Interviewer: The target is a NifU-related protein involved in Fe-S cluster formation, from unclassified Rhodobacterales.

Target sequence: MSDNSEMIDLYSKRILEFAGNIPFTTPLEIYSGTASRRSPMCGSNLQVWINVNEGKITDFSHDVKTCALGQASSSIIAEKIIGLGIDQVKLGRDQLYNMLTKNGPIPQKPFENLEVLIPAITYKNRHASIMLSFEAIIDAFSNIKNI

Starting minibinder: SPEEAYEKAFDDLEKEYKAQFGGDSSAMINFLRDLLEKYKGDPNAFLDAFVENARAFLIKEVGPDEESEEFKEVGMFLLSQFLKLYKLVKAANQ

Structure prediction before any mutation:
Amino acid sequence: MSDNSEMIDLYSKRILEFAGNIPFTTPLEIYSGTASRRSPMCGSNLQVWINVNEGKITDFSHDVKTCALGQASSSIIAEKIIGLGIDQVKLGRDQLYNMLTKNGPIPQKPFENLEVLIPAITYKNRHASIMLSFEAIIDAFSNIKNI
Amino acid sequence: SPEEAYEKAFDDLEKEYKAQFGGDSSAMINFLRDLLEKYKGDPNAFLDAFVENARAFLIKEVGPDEESEEFKEVGMFLLSQFLKLYKLVKAANQ
């Protein structure tokens, strides 16, 4: 087992590029739902706003104040979130959780780029920050005022 | 100015490092400042240089046991501080 390989992968250009290029950072003025999540373990905060039409996300924004790994996770998820419904989001959330905690496979499309976070498996105190985006999106769905 | 933002980031790093680890951050500040001074005009080169040098810096400063909790925590701190500078460098070169 090579510790060098894991540290090289953690400082990979891909992780830092995702974390440094987070899309959708302007809060929506009009939204169907919103939610905030905080991780006390690492002090991360995240808020999301979504618009939903016919069960699918049509607009998205977030305010990401997480560690670098959480920023990369949020970036990857945001790039693929438009057009998805709640069941696809919950599946991605479950697959990411299993990858991090149970040596599960890489999440299926559209979230396959979360594979860059495999080196984060041994950073257990950061798993909550990595999960925040999915959890906040799921909460935002449940907060939609249903008419 | 960009230079004022860089110096504020280093001031914040020093305070945060002391709060989290209780120690001296001058080696980490020097490491990041040397990369910044050399590459602040080219965000991609700045990123590449960090990626190429960060592990060796951590081994020198913390020790070779990359599985230790200290190595992991100092490494995550370094990554977070670099990311702050990287975003400033990108903004300055827009």
């Amino acid at each position: 087992m090579s510790d060098n390989s894991e540290m090289i992968d953690l400082y990979s250009k891909r992780i830092l590029e995702f974390a440094g290029n987070i899309p959708f950072t302007t809060p929506l003025e009009i939204y169907s739902g919103t939610a905030s999540r905080r991780s006390p373990m690492c002090g991360s905060n995240l808020q999301v706003w979504i618009n939903v039409n016919e069960g699918k996300i049509t607009d998205f924004s977030h305010d990401v104040k997480t560690c670098a790994l959480g920023q990369a996770s949020s970036s990857i998820i945001a790039e693929k979130i438009i057009g998805l419904g709640i069941d696809q989001v919950k599946l991605g959330r479950d697959q990411l959780y299993n990858m991090l905690t149970k040596n599960g496979p890489i999440p299926q499309k559209p979230f396959e780029n979360l594979e860059v976070l495999i080196p984060a498996i041994t950073y257990k105190n950061r798993h909550a920050s990595i999960m925040l985006s999915f959890e906040a999106i799921i909460d935002a769905f449940s907060n939609i005022k249903n008419i | 100015s960009p230079e004022e933002a860089y110096e504020k980031a280093f001031d914040d790093l020093e305070k945060e490092y002391k709060a989290q680890f209780g120690g001296d951050s001058s080696a980490m500040i020097n490491f990041l400042r040397d990369l910044l001074e050399k590459y602040k005009g080219d965000p991609n080169a700045f990123l590449d240089a960090f990626v190429e040098n960060a592990r060796a810096f951590l081994i020198k400063e913390v020790g070779p046991d990359e599985e230790s909790e200290e190595f992991k925590e100092v490494g995550m701190f370094l990554l977070s501080q670099f990311l702050k500078l990287y975003k400033l460098v990108k903004a300055a070169n827009q």

Designer: All structures and binding outcomes here are computer predictions, not measurements.

Interviewer: The first round is L83V, in binder helix 4, where Leu83 rests against the target's Ala19 and Ala68. Would you expect it to destabilise the complex?

Designer: No, the complex is predicted to be stabilised, so this becomes the parent sequence for further changes. Val83 keeps Ala19 but leaves Ala68, whose backbone gains a hydrogen bond from the binder's Ser80. The shorter side chain may let the helix settle closer.

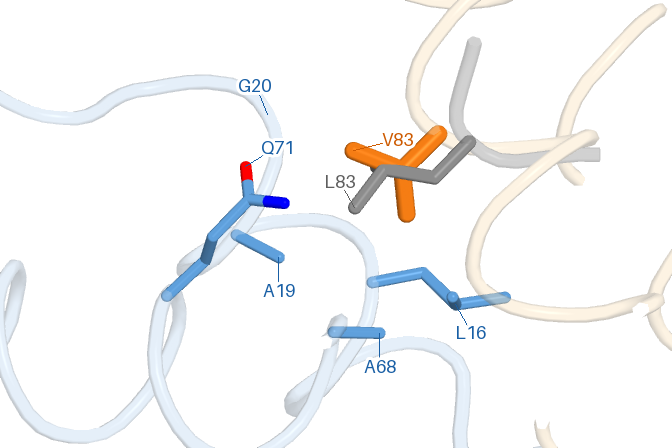
L83V near target Ala19 and Ala68, with the old side chain gray, the new one orange and target residues blue. Only one of the repeated predictions is pictured each time, with dashes for its possible hydrogen bonds; only those that persist from model to model count as bonds in the text.

Interviewer: Next come V51Y, G75I and V83T. Val51, in helix 3, meets target Lys13, Gly75 grazes target Tyr11, and Val83 touches target Ala19. Does the grip tighten or loosen?

Designer: It is predicted to loosen greatly. No reliable bound arrangement emerges, so contacts cannot identify a culprit. Added bulk at 51 or 75 could crowd the interface.

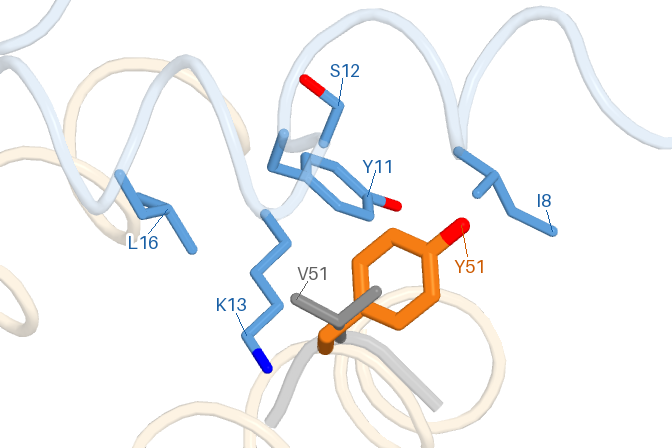
V51Y with target Tyr11, Ser12 and Lys13.

Interviewer: Asp48, in binder helix 3, forms a salt bridge with target Lys13. Is D48N predicted to improve on the parent sequence?

Designer: No, they come out roughly equal, and Asp48 stays. Asn48 hydrogen-bonds to the same lysine, suggesting that a neutral polar partner can stand in for the charge.

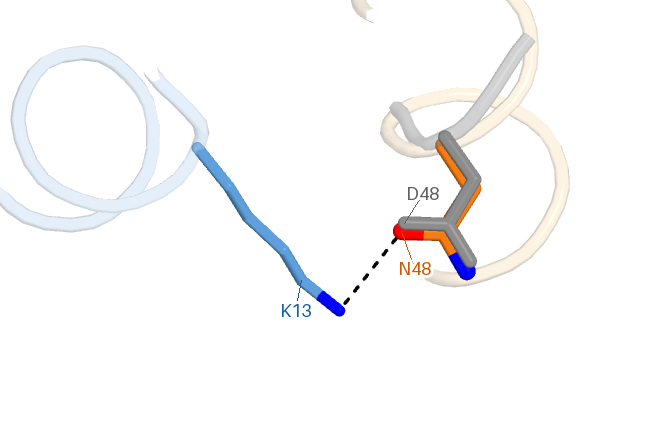
D48N with target Lys13.

Interviewer: Lys90, in binder helix 4, hydrogen-bonds to the target's Asn21 and Gly20 backbone. Would K90Y destabilise the complex?

Designer: Yes, severely, according to the prediction. Tyr90 makes neither bond and only brushes Asn21. Its large, rigid ring probably fits this spot poorly and offers little in return.

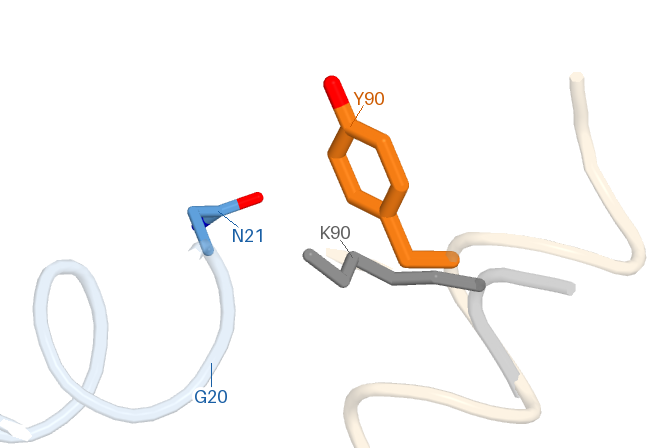
K90Y with target Gly20 and Asn21.

Interviewer: Binder Leu47 lies against the target's Lys13, Leu16 and Glu17, and binder Leu79 against its Leu10, Tyr11 and Leu16. Would L47V with L79F tighten or loosen the grip?

Designer: Loosen it, in the model. Val47 no longer reaches Glu17, while Phe79 keeps Tyr11 but trades both leucines for target Met7. Either loss of packing could be responsible.

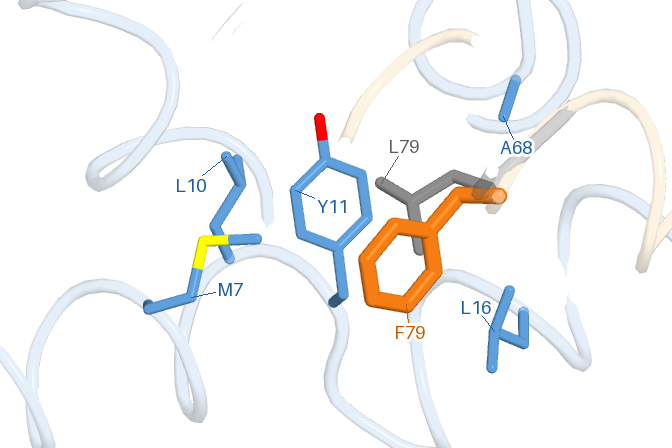
L79F with target Met7, Leu10, Tyr11 and Leu16.

Interviewer: D48Y, F50R and L79Q replace the salt bridge to target Lys13 and two side chains touching target Leu16. Is that an improvement?

Designer: No, a large predicted step backward, with no dependable placement of the binder. Putting charged and polar groups against a hydrophobic patch is probably costly, though the three changes cannot be separated.

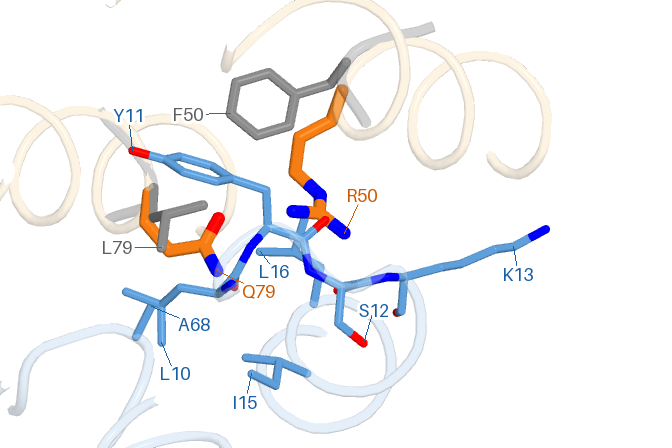
L79Q and F50R, laid onto the earlier design's pose, with target Tyr11 and Leu16.

Interviewer: Now take D48N, A54G and K90R. On the target, Asp48 pairs with Lys13, Ala54 skims Tyr11, and Lys90 bonds to Gly20 and Asn21. Would you expect a less stable complex?

Designer: Yes, it is predicted to be less stable. Asn48 and Arg90 hydrogen-bond to the same partners, while Gly54 has no consistent contact. Since D48N alone is neutral, suspicion falls on glycine, which tends to weaken helices, or on the larger arginine.

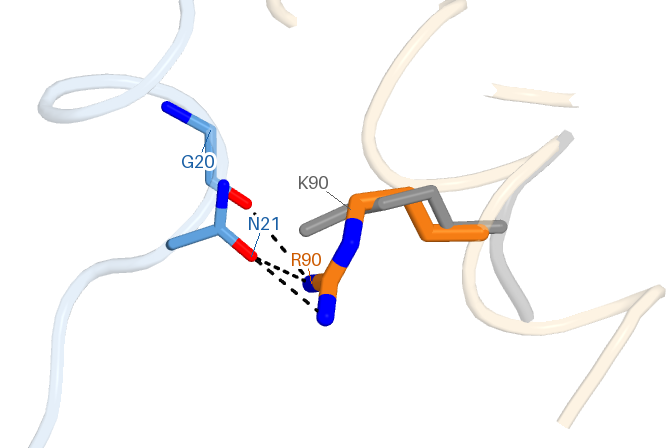
K90R with target Gly20 and Asn21.

Interviewer: Lys87, in binder helix 4, touches target Gly20 and hydrogen-bonds to target Gln71. Would K87R tighten or loosen the grip?

Designer: Neither, by the prediction, so lysine stays. Arg87 keeps the Gln71 bond and exchanges the Gly20 contact for a hydrogen bond to the target's Ala19 backbone, apparently an even trade.

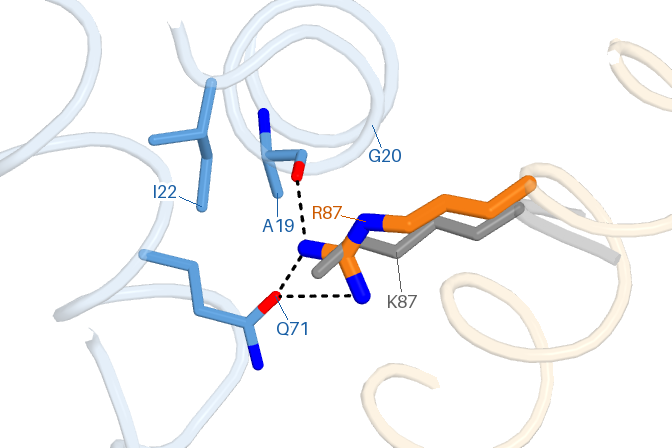
K87R with target Ala19, Gly20 and Gln71.

Interviewer: What about D48N, L58M and Y86W, where the old residues meet target Lys13, Tyr11 and Gly20, respectively? Does that beat the parent sequence?

Designer: No, predicted binding is about equal, and none is kept. All three retain their partners. Trp86 adds target Glu17, but binder Lys87 loses its bond to target Gln71, so gains and losses may cancel.

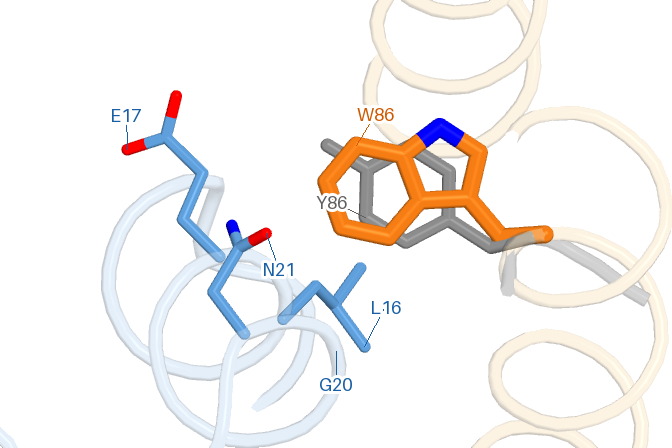
Y86W with target Glu17 and Gly20.

Interviewer: This round combines R55M, V83L and K90L. Arg55 forms a salt bridge with target Asp9, Val83 touches target Ala19, and Lys90 bonds to target Gly20 and Asn21. Is the complex destabilised?

Designer: Yes, that is the prediction. Met55 swaps the salt bridge for contact with target Ile8, and Leu90 only grazes the lysine's partners. Leu83 regains target Ala68, while binder Ser80 loses its bond there and binder Met76 leaves target Cys67. That fits the idea of leucine propping the helix away, although any of the changes may contribute.

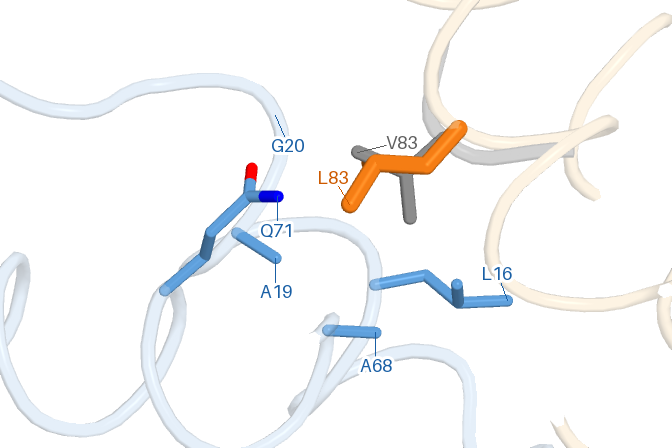
V83L with target Ala19 and Ala68.

Interviewer: F71H, S80D and K90L all fall in helix 4. Phe71 lightly touches target Tyr11, Ser80 bonds to the target's Ala68 backbone, and Lys90 to its Gly20 and Asn21. Tighter or looser?

Designer: Tighter, as modelled, and all three enter the parent sequence. His71 has no lasting contact, Leu90 rests on Gly20, and Asp80 keeps the Ala68 bond while adding target Cys67. Aspartate suits the exposed backbone NH groups at the start of a helix, where Ala68 appears to sit. That is a plausible source of the gain, but this round does not isolate it.

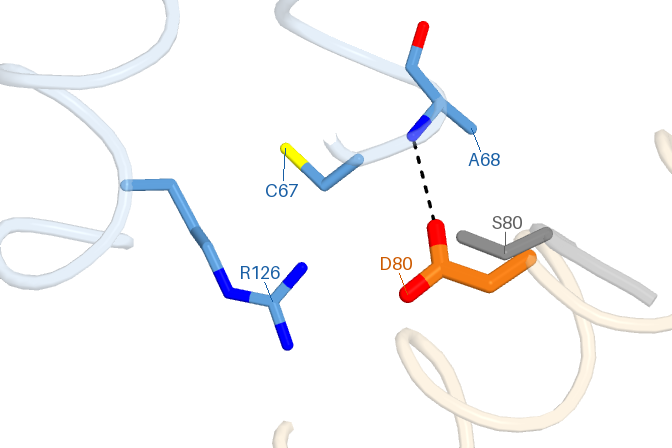
S80D with target Cys67, Ala68 and Arg126.

Interviewer: H71F restores phenylalanine in place of that unengaged histidine. Is it predicted to be an improvement?

Designer: No, roughly equal, so His71 remains. Phe71 reaches target Met7, but that contact seems to add little by itself.

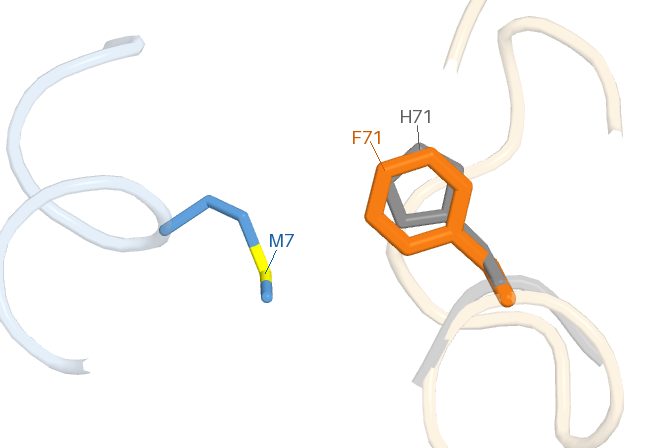
H71F with target Met7.

Interviewer: Binder Asp48 pairs with target Lys13, and Met76, in binder helix 4, nestles among target Leu69, Tyr123 and Arg126. Would D48Y with M76E destabilise the complex?

Designer: Yes, the predicted loss is large, and no trustworthy bound structure remains. Despite the nearby arginine, glutamate may be costly to bury beside leucine and tyrosine. Replacing the salt bridge with a bulky ring could also hurt.

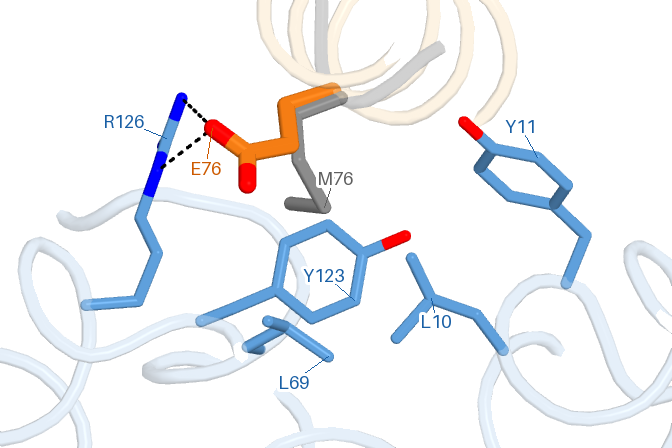
M76E with target Leu69, Tyr123 and Arg126.

Interviewer: Consider H71F with M76F, starting from the same unengaged His71 and the same Met76 contacts. Does the grip tighten or loosen?

Designer: It is predicted to tighten, and both changes join the parent sequence. Both rings touch target Met7. Phe76 also trades target Leu69 for Leu10 while keeping Tyr123 and Arg126, so it spans two regions of the target chain. Since H71F alone is neutral, Phe76 probably drives the gain, perhaps with help from Phe71.

The interface shifts elsewhere too. Binder Phe50 and Ala54 now lean on target Tyr11, binder Val51 leaves target Lys13, binder Lys72 loses its bond to the target's Thr122 backbone, and binder Glu66 approaches the like charge of target Glu6.

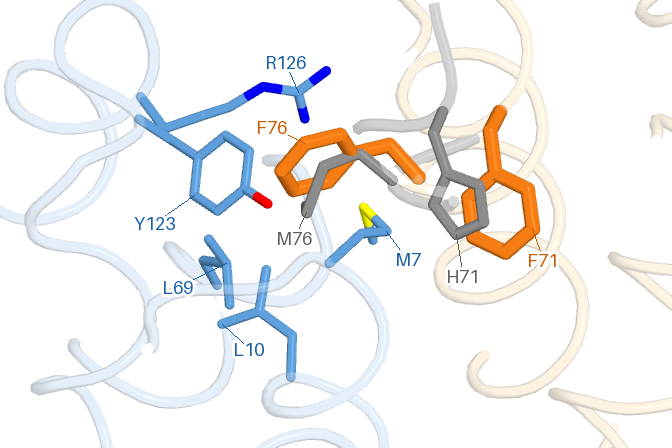
M76F and H71F with target Met7, Leu10, Tyr123 and Arg126.

Interviewer: Next are D48N, E67Q and K72E. Asp48 pairs with target Lys13, Glu67 sits in a loop near target Glu6, and Lys72 lies against target Met7 and Tyr123. Any improvement?

Designer: No, the prediction is about level, and the parent sequence stands. Asn48 and Gln67 only skim their partners, and Glu72 keeps just Tyr123. Relief of charge repulsion at 67 may offset the weakened contacts.

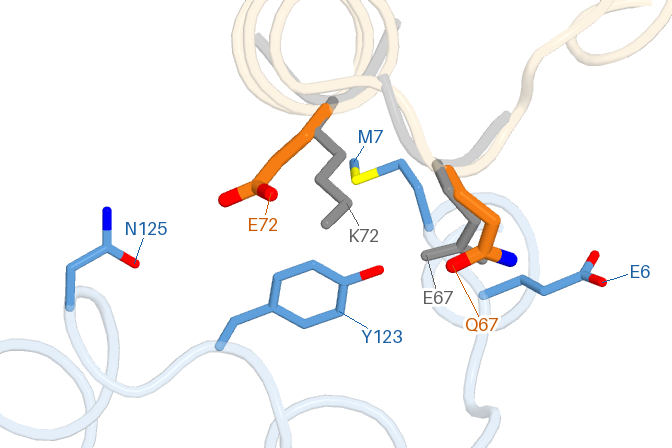
K72E and E67Q with target Glu6, Met7 and Tyr123.

Interviewer: Binder Leu79 contacts target Tyr11, Leu16 and Ala68, and its backbone hydrogen-bonds to that tyrosine. Would you expect L79I to destabilise the complex?

Designer: Yes, it is predicted to be far less stable. Ile79 touches only Tyr11, which loses its hydrogen bonds to the binder backbone at 75 and 79 and its packing with binder Phe50 and Leu58. Isoleucine is the same size as leucine but branches nearer the backbone, which probably disturbs the whole pocket around the tyrosine.

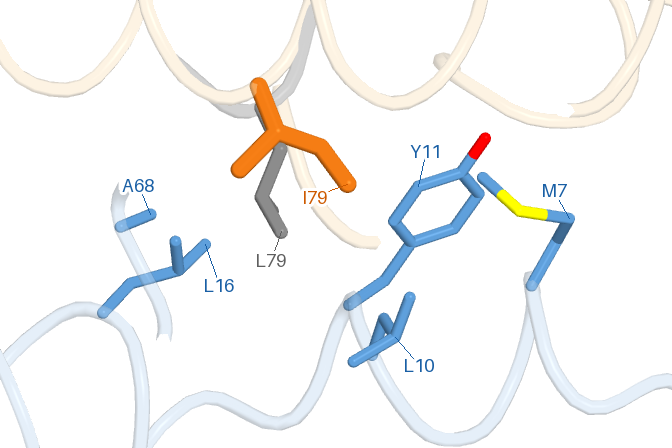
L79I with target Tyr11, Leu16 and Ala68.

Interviewer: Binder Val51 now touches target Tyr11, and binder Tyr86 covers target Gly20. Would V51K with Y86F tighten or loosen the grip?

Designer: Loosen it sharply, in the model. Phe86 keeps Gly20 and adds target Leu16, but Lys51 turns to target Ser12 and Lys13. Tyr11 also loses binder Leu58, Leu78 and the bond to the Leu79 backbone. A charge beside that pocket is the likelier cause, though neither change appears alone.

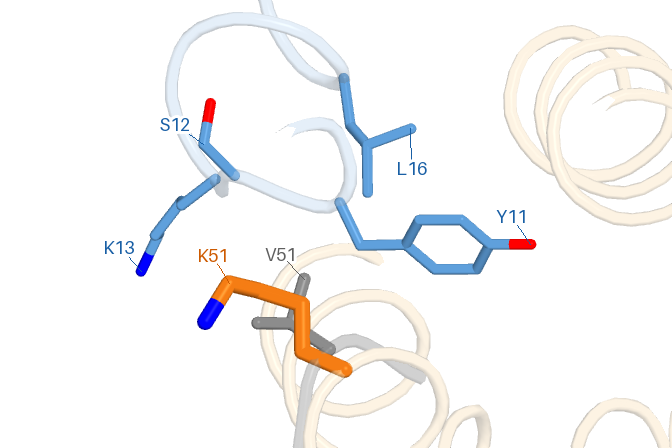
V51K with target Tyr11, Ser12 and Lys13.

Interviewer: Binder Leu47 meets target Lys13, Leu16 and Glu17, and binder Phe76 meets target Met7, Leu10, Tyr123 and Arg126. Do L47F and F76W improve on the parent sequence?

Designer: No, they are a major predicted step backward, with no convincing bound arrangement to inspect. One or both larger side chains may exceed the available space.

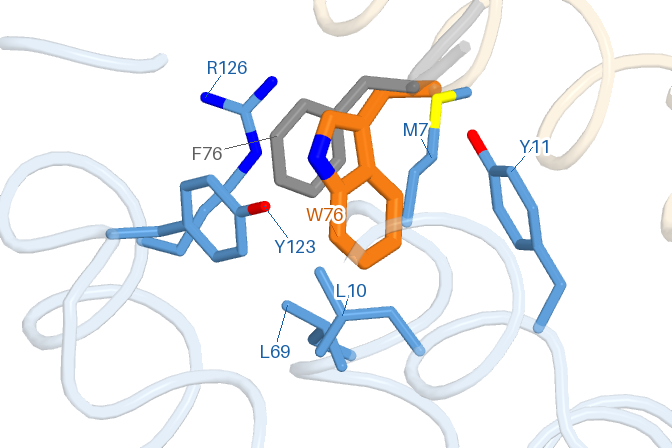
F76W with target Met7, Leu10, Tyr123 and Arg126.

Interviewer: Which design comes out best overall?

Designer: The one carrying M76F, S80D, L83V and K90L, with position 71 back to phenylalanine. Its predicted binding is far better than the starting design's, and its interface is modelled with confidence.

Final sequence: SPEEAYEKAFDDLEKEYKAQFGGDSSAMINFLRDLLEKYKGDPNAFLDAFVENARAFLIKEVGPDEESEEFKEVGFFLLDQFVKLYKLVLAANQ

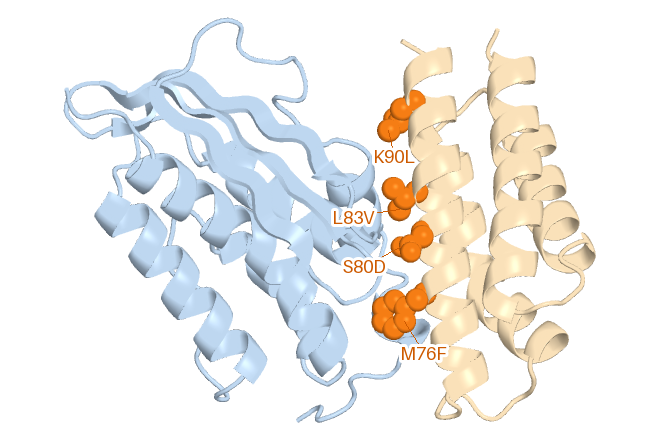
The final complex, with the target pale blue, the binder pale orange and side chains that differ from the start as orange spheres.

Interviewer: What does this target want from a binder?

Designer: The predictions favor a closely fitted hydrophobic face on helices 3 and 4. The binder's Phe50, Val51, Ala54, Leu58, Leu78 and Leu79 surround target Tyr11, which also hydrogen-bonds to the backbone at 75 and 79. The binder's Leu47, Phe50, Leu79 and Phe82 cover target Leu16. Leucine at 79 serves both patches, and even isoleucine is a poor substitute.

Along helix 4, they favor phenylalanine at 76, reaching from target Met7 and Leu10 to Tyr123 and Arg126, and a compact valine at 83 against target Ala19. Position 80 suits a small hydrogen-bonding partner for the target's Ala68 backbone, aspartate in the best design. The polar contacts allow more freedom: aspartate or asparagine at 48 for target Lys13, and lysine or arginine at 87 for target Gln71. Position 90 accommodates lysine or leucine, but tyrosine is best avoided.

The predictions also argue against charged or polar side chains at 50, 51, 76 and 79, and against larger rings at 47 and 76, though those warnings rest on rounds with several changes at once.